The target is a pectinesterase inhibitor domain from the flowering plants (Pentapetalae), a family known for restraining the enzymes that modify pectin in plant cell walls. The binder is a nanobody, a single antibody domain that reaches its target mostly through three loops, CDR1, CDR2 and CDR3. Structures and outcomes alike are computed here, and no experiment has confirmed them.

Target sequence: MTNTRCHTRHLLENKRLDPYIKQCLEDCLELYSDALPYVRQAIKEYRAKNYVDANIHISAAMDASTTCENGFKEKKGVVSPLTKRNKNTFQLSAIALSIMNMVG

Starting nanobody sequence: QVQLQESGGGLVQPGGSLRLSCAASGRIFRRNPISWFRQAPGKEREFVAVAPLTPEYNFYADSVQGRFTVSRDDAKNTVYLQMNSLKPEDTAVYYCAIPYPTDDPSKPFYWGQGTQVTVSA

Structure prediction before any mutation:
């Protein structure tokens, strides 16, 4: 998650960005910035054996990657610069959810 | 002000069905998993279900698995809780919730106002 936020900020430094892509990147920066507290909270909840709350907070982090990618896909012909990073975040979140379901 | 609005509660006989609604702003709805919790009199709030944006990851408490279904209606920015085969122990105030964007452990979620479901013979 931290790497995707940093990469998104770097992309936004390009002053020649298409306005639609720039707006999508700004939305993604906000989404991933909000997702960091969710992941931290989920770790605390997992350690306290509160697996339901941890599941919900990891689901919120997973949804950040989905929402970021969906913003780019709403306009036909727009290619997301973040698709690989969003997919990696989604897959890591899904693995964490699967692990929590096995121990719960 | 961003709000979650529950509706659809009421009185129903055992074995009956109800559908609860949680309406959210489009921004809240498109960005967050939306959860259902319930609280019976004299008991702590307990988890019922969560609807992330990806429906394959919907998750249910053991006590409602197979009887309750959560779903999303993108056109109405609304999450539904379909409750079938209702039992008297399902009687509670039902709340929808979203994750609270803070690391304060005393406030992990933002809650709606609640809707009463009563299952009695």
């Amino acid at each position: 998650m931290t790497n995707t936020r940093c990469h998104t900020r770097h992309l936004l430094e390009n002053k020649r960005l298409d306005p639609y892509i720039k707006q999508c990147l700004e939305d993604c920066l906000e989404l991933y910035s909000d997702a960091l507290p969710y992941v931290r909270q989920a770790i605390k909840e997992y350690r306290a054996k509160n697996y339901v709350d941890a599941n919900i907070h990891i689901s919120a982090a997973m949804d950040a990657s989905t929402t970021c990618e969906n913003g780019f896909k709403e306009k036909k012909g727009v290619v997301s610069p973040l698709t690989k990073r969003n997919k990696n975040t989604f897959q890591l979140s899904a693995i964490a959810l699967s692990i929590m379901n096995m121990v719960g | 002000q961003v709000q979650l609005q529950e509706s659809g509660g009421g009185l129903v006989q055992p074995g009956g069905s109800l559908r609860l609604s949680c309406a959210a702003s489009g921004r809240i709805f498109r960005r967050n998993p939306i959860s259902w919790f319930r609280q019976a009199p004299g008991k702590e709030r307990e988890f019922v279900a969560v609807a992330p944006l990806t429906p394959e990851y919907n998750f249910y408490a053991d006590s409602v698995q197979g009887r309750f279904t959560v779903s999303r209606d993108d056109a109405k920015n609304t999450v539904y809780l379909q409750m079938n085969s209702l039992k008297p122990e399902d009687t509670a105030v039902y709340y929808c919730a979203i994750p609270y964007p803070t690391d304060d452990p005393s406030k992990p979620f933002y809650w709606g106002q609640g809707t009463q479901v009563t299952v009695s013979a």

Residues are numbered sequentially along each chain as shown, not by an antibody scheme. In the starting model, the nanobody lies against a helical face of the target. From CDR1, Arg27 and Arg31 form salt bridges with the target's Glu30, while Pro33 packs against Ser59, Ala60 and Asp63. From CDR2, Leu53 sits by the target's Asp63 and Thr66, and Tyr57 lies in a largely nonpolar patch made by Met62, Phe90 and Ala94. From CDR3, Pro99 meets the target's Tyr38 and Ala60, and Phe109 covers Asp53, Ile56 and His57. The binder's framework residues Phe37 and Phe47 also press on Ile56. This design is the first template. Each step below changes two binder residues at once, and a variant replaces the template only if it is predicted to bind better.

### Step 1: Tyr57Glu + Pro99Gly

The predicted effect of Tyr57Glu + Pro99Gly on binding, judged against the template, is a large reduction. In the template, the ring of Tyr57 packs on the target's Met62, Phe90 and Ala94, and Pro99 touches Tyr38 and Ala60 while its backbone hydrogen-bonds to Tyr38. The variant has no reliably modelled placement, so its new contacts cannot be read. A likely factor is that glutamate brings a negative charge to a greasy patch, though glycine also removes the proline's side chain and the two effects are not separated. The starting design stays the template.

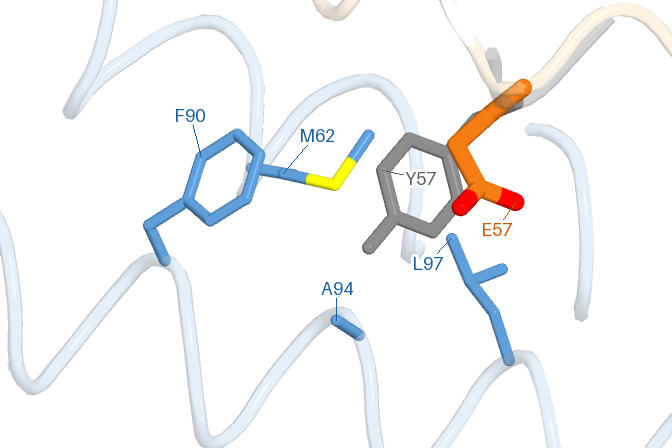
Tyr57Glu in CDR2, laid onto the earlier pose, with the old side chain in gray, the new one in orange, and the target's Met62, Phe90, Ala94 and Leu97 in blue. Only one of the repeated predictions is pictured each time, with dashes for its possible hydrogen bonds; the discussion ignores those that don't recur across predictions.

### Step 2: Pro99Val + Phe109Trp

For the Pro99Val + Phe109Trp variant, the predicted binding affinity holds steady. Val99 still packs on the target's Tyr38 but exchanges Ala60 for His57, and the backbone hydrogen bond to Tyr38 is no longer seen. Trp109 keeps Ile56 and gives up Asp53 and His57. Elsewhere, the backbone of the binder's Asp103 gains a hydrogen bond to Gln41, while Pro52 and Pro108 lose contacts with Ser59 and His57. Gains and losses may simply offset one another, since both new side chains remain largely nonpolar like the old ones. With no predicted gain, the template is unchanged.

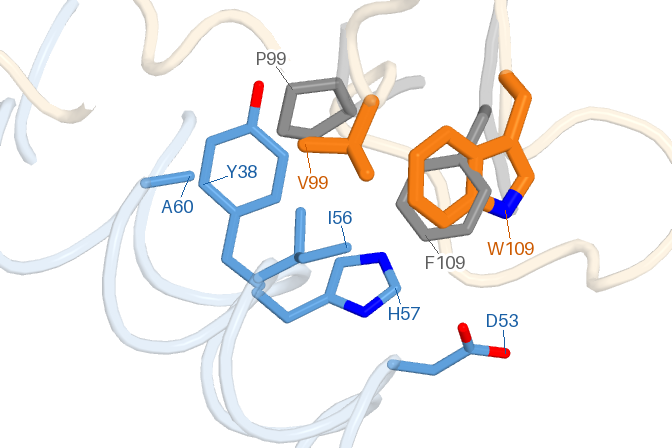
Pro99Val and Phe109Trp in CDR3, beside the target's Tyr38, Asp53, Ile56, His57 and Ala60.

### Step 3: Thr54Asn + Tyr57Ile

Now, when it comes to Thr54Asn + Tyr57Ile, binding to the target is predicted to get far worse. Both positions are in CDR2 and both touch the target's Phe90 in the template: Thr54 packs on it alone, and Tyr57 on Met62 and Ala94 as well. The model finds no dependable placement for the variant. Isoleucine is nonpolar, so greasiness alone does not seem to replace Tyr57; the lost aromatic ring is a plausible reason, but Thr54Asn may contribute. The starting design remains the template.

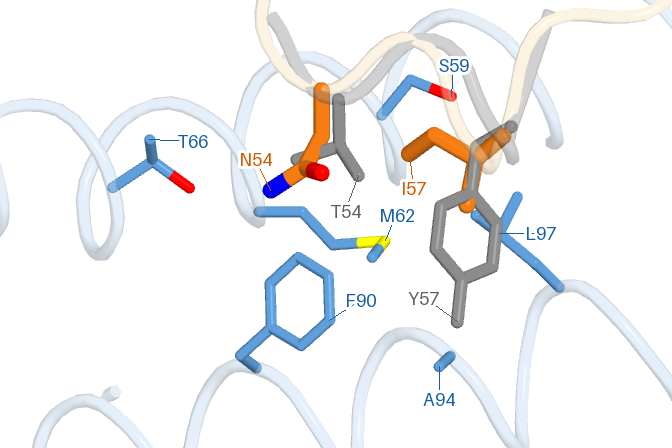
Thr54Asn and Tyr57Ile in CDR2, near the target's Ser59, Met62, Thr66, Phe90, Ala94 and Leu97.

### Step 4: Pro99Met + Phe109Arg

The predicted effect of Pro99Met + Phe109Arg on binding, judged against the template, is a reduction. Pro99 had held the target's Tyr38 and Ala60, and Phe109 had packed on Asp53, Ile56 and His57. No trustworthy pose emerges for the variant, so the fate of these contacts is unknown. Arginine could in principle be drawn to the acidic Asp53, but it gives up the aromatic side chain that covers Ile56, which may be the greater cost. The share due to Pro99Met cannot be told. The template stands.

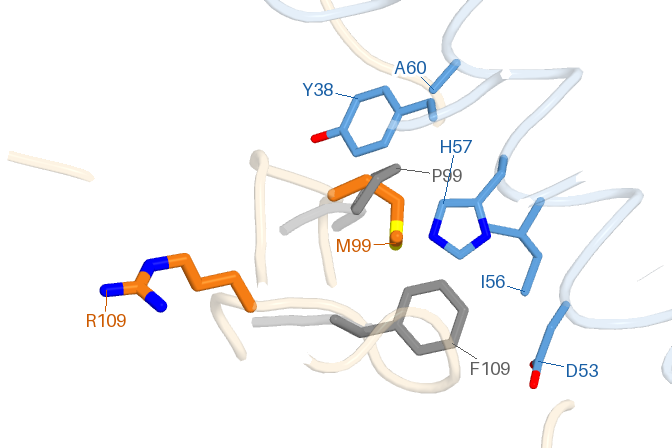
Pro99Met and Phe109Arg in CDR3, with the target's Tyr38, Asp53, Ile56, His57 and Ala60.

### Step 5: Leu53Tyr + Pro105His

For the Leu53Tyr + Pro105His variant, the predicted binding affinity declines. In CDR2, Tyr53 keeps the backbone hydrogen bond to the target's Asp63 and the packing on Thr66, but no longer packs on Asp63. In CDR3, Pro105 was only grazing Gln41; His105 now hydrogen-bonds to Gln41 and packs on it and on Lys44. The variant therefore scores lower despite a new polar contact. One possible reason is that the bulkier tyrosine fits less well than leucine, but the contacts do not settle it. The starting design is kept as the template.

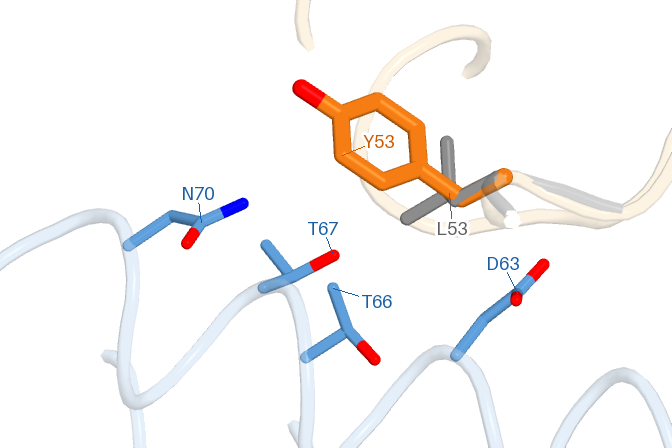
Leu53Tyr in CDR2, facing the target's Asp63, Thr66, Thr67 and Asn70.

### Step 6: Asn32Ile + Tyr57Ser

Now, when it comes to Asn32Ile + Tyr57Ser, binding to the target is predicted to get worse. Ile32, in CDR1, packs on the target's Tyr38, where Asn32 had made only slight contact. Ser57 has no lasting contact with the target, so the packing on Met62, Phe90 and Ala94 disappears, and Phe59 of the binder also loses Asn101. CDR3 partly compensates: Pro99 reaches His57, and Asp103 forms a salt bridge and a backbone hydrogen bond with Lys44. The likely reason for the decline is that serine is too small and polar to fill the tyrosine's place. The template does not change.

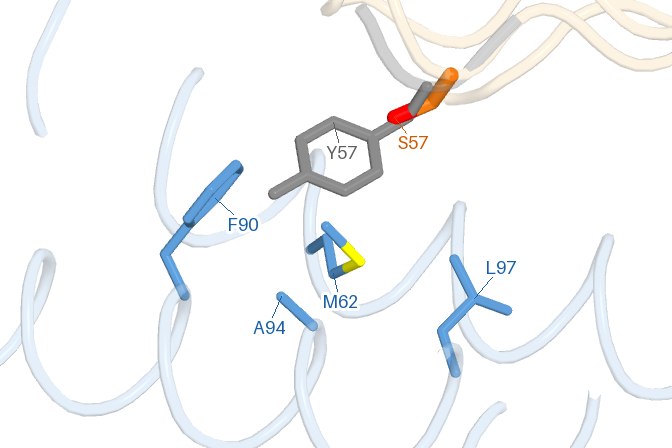
Tyr57Ser in CDR2, beside the target's Met62, Phe90, Ala94 and Leu97.

### Step 7: Arg31Leu + Tyr100His

The predicted effect of Arg31Leu + Tyr100His on binding, judged against the template, is a reduction. Arg31, in CDR1, had formed a salt bridge with the target's Glu30 and packed on Leu31 and Thr67. Leu31 of the binder keeps only the packing on the target's own Leu31. In CDR3, residue 100 makes slight contact with Tyr38 before and after, and Pro52 loses Ser59. The missing positive charge opposite Glu30 is the likeliest explanation, though the pair was tested together. The starting design is still the template.

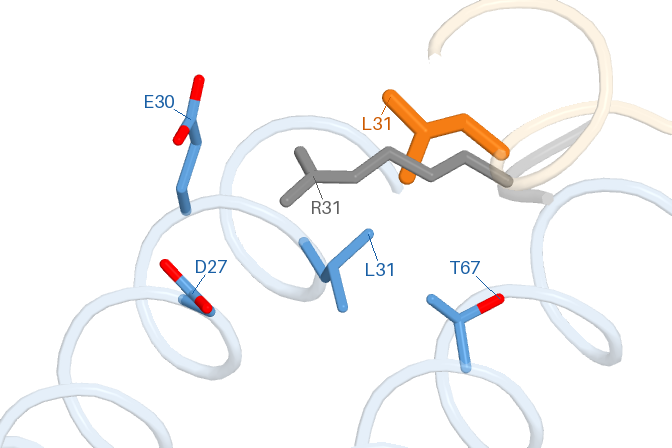
Arg31Leu in CDR1, near the target's Asp27, Glu30, Leu31 and Thr67.

### Step 8: Pro99Val + Pro108Lys

For the Pro99Val + Pro108Lys variant, the predicted binding affinity improves. Pro108, in CDR3, had offered a backbone hydrogen bond to the target's His57. Lys108 instead forms salt bridges with Glu45 and Asp53 and packs on His57. Val99 packs on Tyr38 and His57, as in Step 2, and Asp103 again gains a backbone hydrogen bond to Gln41. Pro52 loses Ser59, and Phe109 loses His57. A positive charge placed between two acidic residues is a reasonable explanation, but Pro99Val came with it, so the credit is not isolated. This variant becomes the new template, carrying Val99 and Lys108 forward.

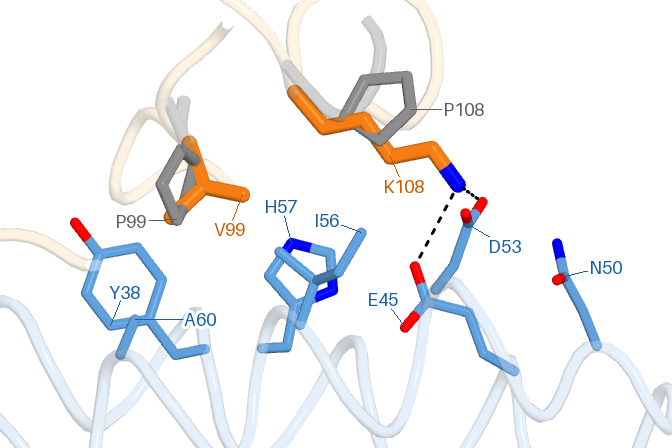
Pro99Val and Pro108Lys in CDR3, with the target's Tyr38, Glu45, Asn50, Asp53, Ile56, His57 and Ala60.

### Step 9: Pro52Val + Thr54Arg

Now, when it comes to Pro52Val + Thr54Arg, binding to the target is predicted to get far worse. In the new template, Pro52 makes only slight contact with the target's Ser59, Met62 and Asp63, while Thr54 packs on Phe90. The variant cannot be placed with confidence. Arginine is much larger than threonine and brings a charge close to the nonpolar Phe90, which may be what this part of CDR2 tolerates poorly; the contribution of Pro52Val is unknown. The template from Step 8 stays.

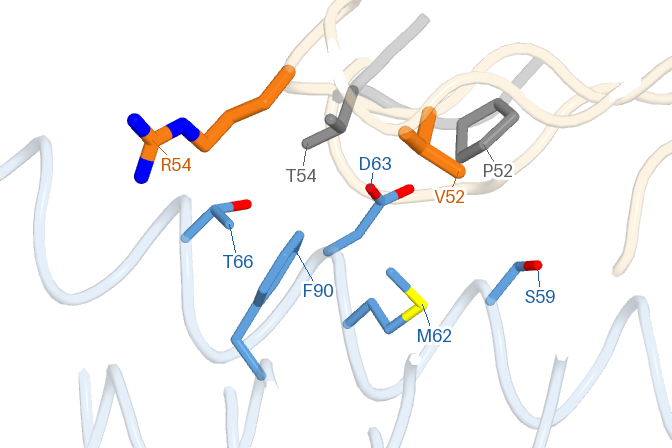
Pro52Val and Thr54Arg in CDR2, near the target's Ser59, Met62, Asp63, Thr66 and Phe90.

### Step 10: Arg30Ser + Leu53His

The predicted effect of Arg30Ser + Leu53His on binding, judged against the template, is a large reduction. Arg30, in CDR1, had a backbone hydrogen bond to the target's Thr67, and Ser30 keeps no lasting contact. His53 retains the backbone hydrogen bond to Asp63 and adds one from its side chain, but it loses the packing on Thr66. The extra polar contact evidently does not make up for the rest in the model; trading leucine's nonpolar side chain for a polar one may be part of the cost. The Step 8 design remains the template.

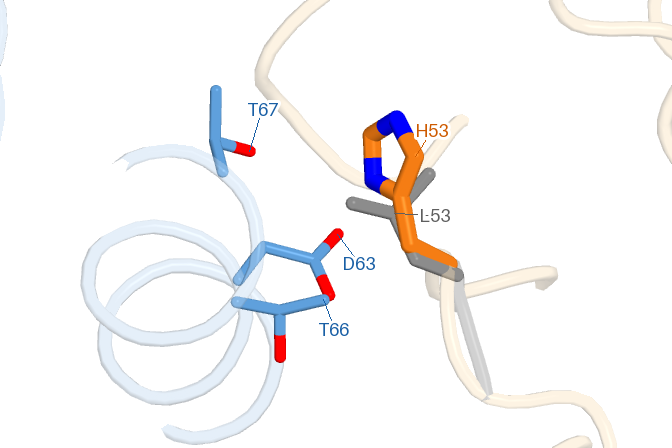
Leu53His in CDR2, beside the target's Asp63, Thr66 and Thr67.

### Step 11: Tyr100Ile + Phe109Trp

For the Tyr100Ile + Phe109Trp variant, the predicted binding affinity improves. Both residues lie in CDR3. Ile100 makes the same slight contact with the target's Tyr38 that Tyr100 did. Trp109 keeps its packing on Ile56 but no longer packs on Asp53. These contacts do not account for the gain. Tryptophan's larger aromatic surface against Ile56 is one possibility, yet the same substitution was neutral alongside Pro99Val in Step 2, so neither change can claim the credit. The variant becomes the template, now with Val99, Ile100, Lys108 and Trp109.

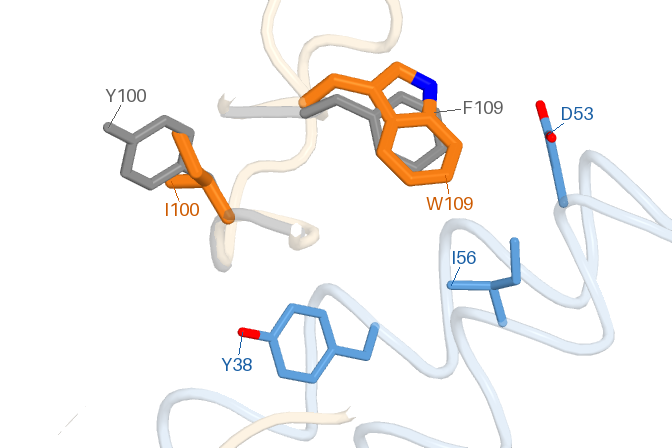
Tyr100Ile and Phe109Trp in CDR3, with the target's Tyr38, Asp53 and Ile56.

### Step 12: Tyr57Val + Pro101Ser

Now, when it comes to Tyr57Val + Pro101Ser, binding to the target is predicted to get far worse. In the current template, Tyr57 packs on the target's Leu97 as well as on Met62, Phe90 and Ala94, and Pro101 of CDR3 packs on Asp34 and Tyr38. The model gives no firm pose for the variant. Valine is nonpolar but smaller than tyrosine and has no ring, which may leave the patch poorly filled. Pro101Ser could also contribute. The Step 11 design is retained.

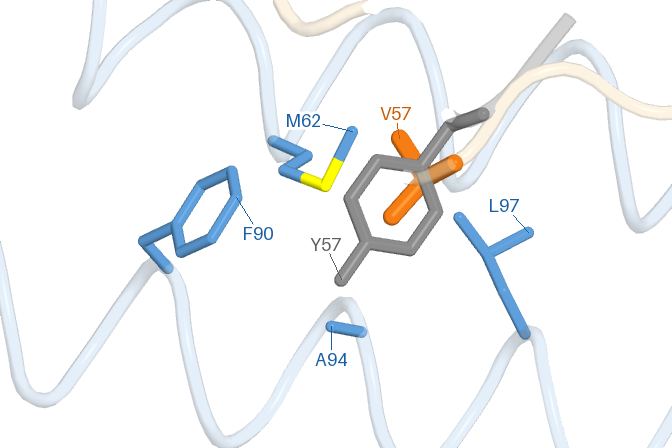
Tyr57Val in CDR2, near the target's Met62, Phe90, Ala94 and Leu97.

### Step 13: Arg27Ser + Pro33Lys

The predicted effect of Arg27Ser + Pro33Lys on binding, judged against the template, is a large reduction. Both positions are in CDR1. Arg27 forms a salt bridge with the target's Glu30, which an uncharged serine cannot do. Pro33 packs on Ser59, Ala60 and Asp63; lysine might have been expected to suit Asp63, but no such benefit appears in the prediction. The variant's pose is too uncertain to read. Loss of the charge at position 27 is a likely contributor, with the share of Pro33Lys unresolved. The template is unchanged.

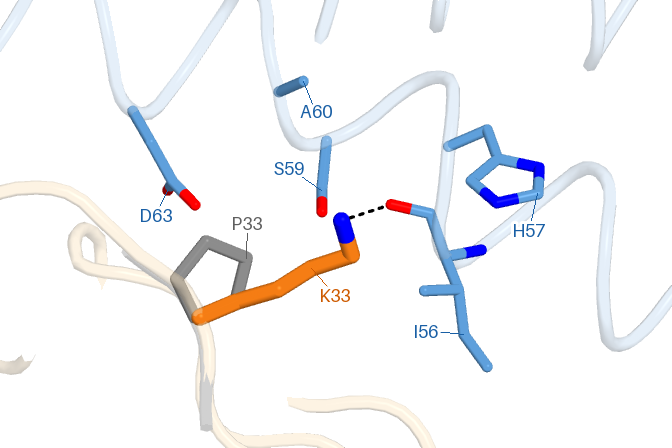
Pro33Lys in CDR1, facing the target's Ile56, His57, Ser59, Ala60 and Asp63.

### Step 14: Arg27Asn + Thr102Asn

For the Arg27Asn + Thr102Asn variant, the predicted binding affinity declines sharply. Asn27 keeps no lasting contact, so the salt bridge with the target's Glu30 is gone. In CDR3, Thr102 had a backbone hydrogen bond to Gln41, and Asn102 shows none. Lys108 also loses its salt bridge with Asp53. As with serine in Step 13, asparagine is polar but uncharged, so it cannot replace arginine opposite Glu30; this probably explains part of the drop. The Step 11 design continues as the template.

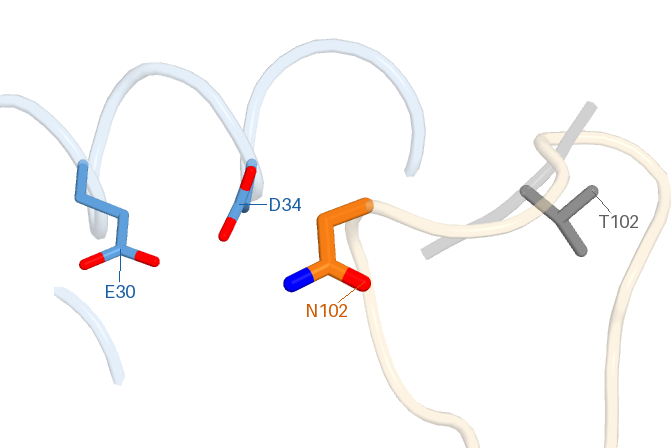
Thr102Asn in CDR3, with the old binder laid onto the new pose and the target's Glu30 and Asp34 drawn.

### Step 15: Phe59Trp + Pro101Leu

Now, when it comes to Phe59Trp + Pro101Leu, binding to the target is predicted to get far worse. At first sight the local contacts look richer. Trp59, in CDR2, packs on the target's Val52 and Asn55 and hydrogen-bonds to Asn101, where Phe59 had packed on Asn55 and Asn101. Leu101 adds Pro37 to Asp34 and Tyr38. But the neighboring CDR3 residues let go: Thr102 and Asp103 lose their backbone hydrogen bonds to Gln41, and Asp103 loses its salt bridge with Arg40. Those losses may outweigh the gains, whichever substitution causes them. The template holds.

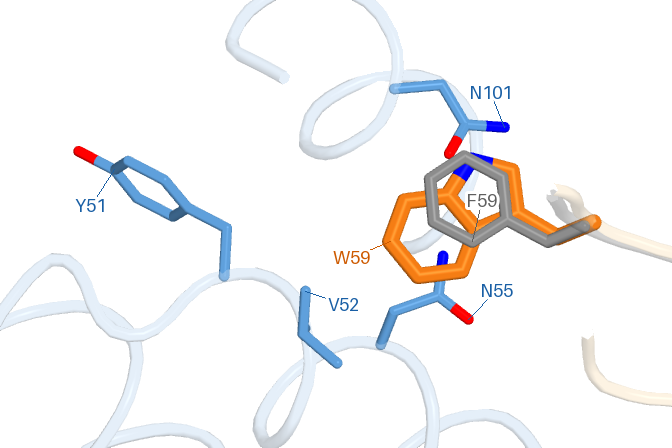
Phe59Trp in CDR2, beside the target's Tyr51, Val52, Asn55 and Asn101.

### Step 16: Tyr57Leu + Asp104Glu

The predicted effect of Tyr57Leu + Asp104Glu on binding, judged against the template, is a large reduction. Tyr57 again gives up its place among the target's Met62, Phe90, Ala94 and Leu97, this time to a nonpolar side chain without a ring. Asp104, in CDR3, only grazes Gln41, and glutamate keeps its negative charge, so the change at position 57 is the more likely cause. No confident placement is available to check this. The template is not replaced.

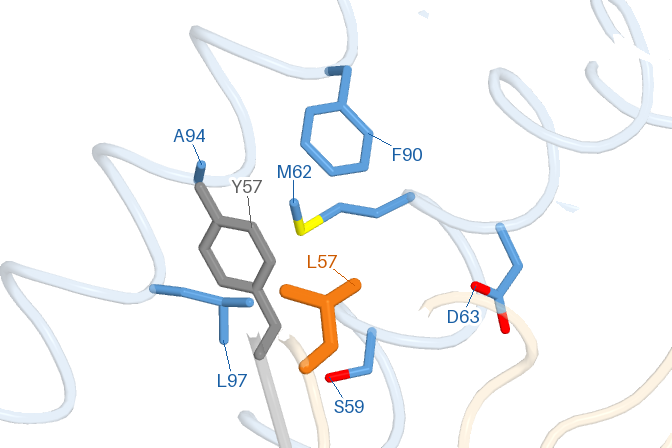
Tyr57Leu in CDR2, near the target's Ser59, Met62, Asp63, Phe90, Ala94 and Leu97.

### The final design and what this target wants

The best design overall is the one from Step 11, which differs from the start by Pro99Val, Tyr100Ile, Pro108Lys and Phe109Trp, all in CDR3. It is predicted to bind far better than the starting design, and its modelled interface is moderately confident.

Final nanobody sequence: QVQLQESGGGLVQPGGSLRLSCAASGRIFRRNPISWFRQAPGKEREFVAVAPLTPEYNFYADSVQGRFTVSRDDAKNTVYLQMNSLKPEDTAVYYCAIVIPTDDPSKKWYWGQGTQVTVSA

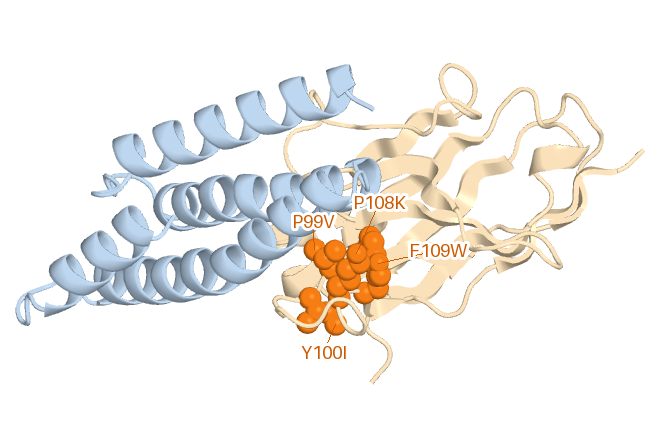
The whole final complex, with the target in pale blue, the binder in pale orange, and the side chains that differ from the start as orange spheres.

The predictions favor a binder that matches this helical face region by region. Position 57 gives the most consistent lesson: it calls for tyrosine against the target's Met62, Phe90, Ala94 and Leu97. Glutamate, serine, isoleucine, valine and leucine all score worse there, each alongside a second change, so neither charge nor a nonpolar chain without a ring appears to be enough.

Near the target's acidic residues, the predictions favor positive charge. Arginine at 27 and 31 faces Glu30, and the uncharged replacements tried at both positions go with weaker predicted binding. Lysine at 108 reaches Glu45 and Asp53 in a variant that improves. The rule is local, though: lysine at 33, close to Asp63, comes with a large predicted loss, so proline is the safer choice there.

Position 109 favors a large aromatic side chain over Ile56. Tryptophan is neutral in one pairing and part of an improvement in another, while arginine appears in a weaker variant. Position 99 accepts valine, while the variants with glycine and methionine do worse, though always with a partner change.

Leucine at 53, threonine at 54 and proline at 101 are best left alone on this evidence, since every variant that changes them is predicted to be weaker. The evidence for keeping phenylalanine at 59 and threonine at 102 is thinner, with one paired test each. A final caution comes from Steps 5, 10 and 15: a new hydrogen bond is no guarantee of better predicted binding if packing or neighboring contacts are lost in exchange.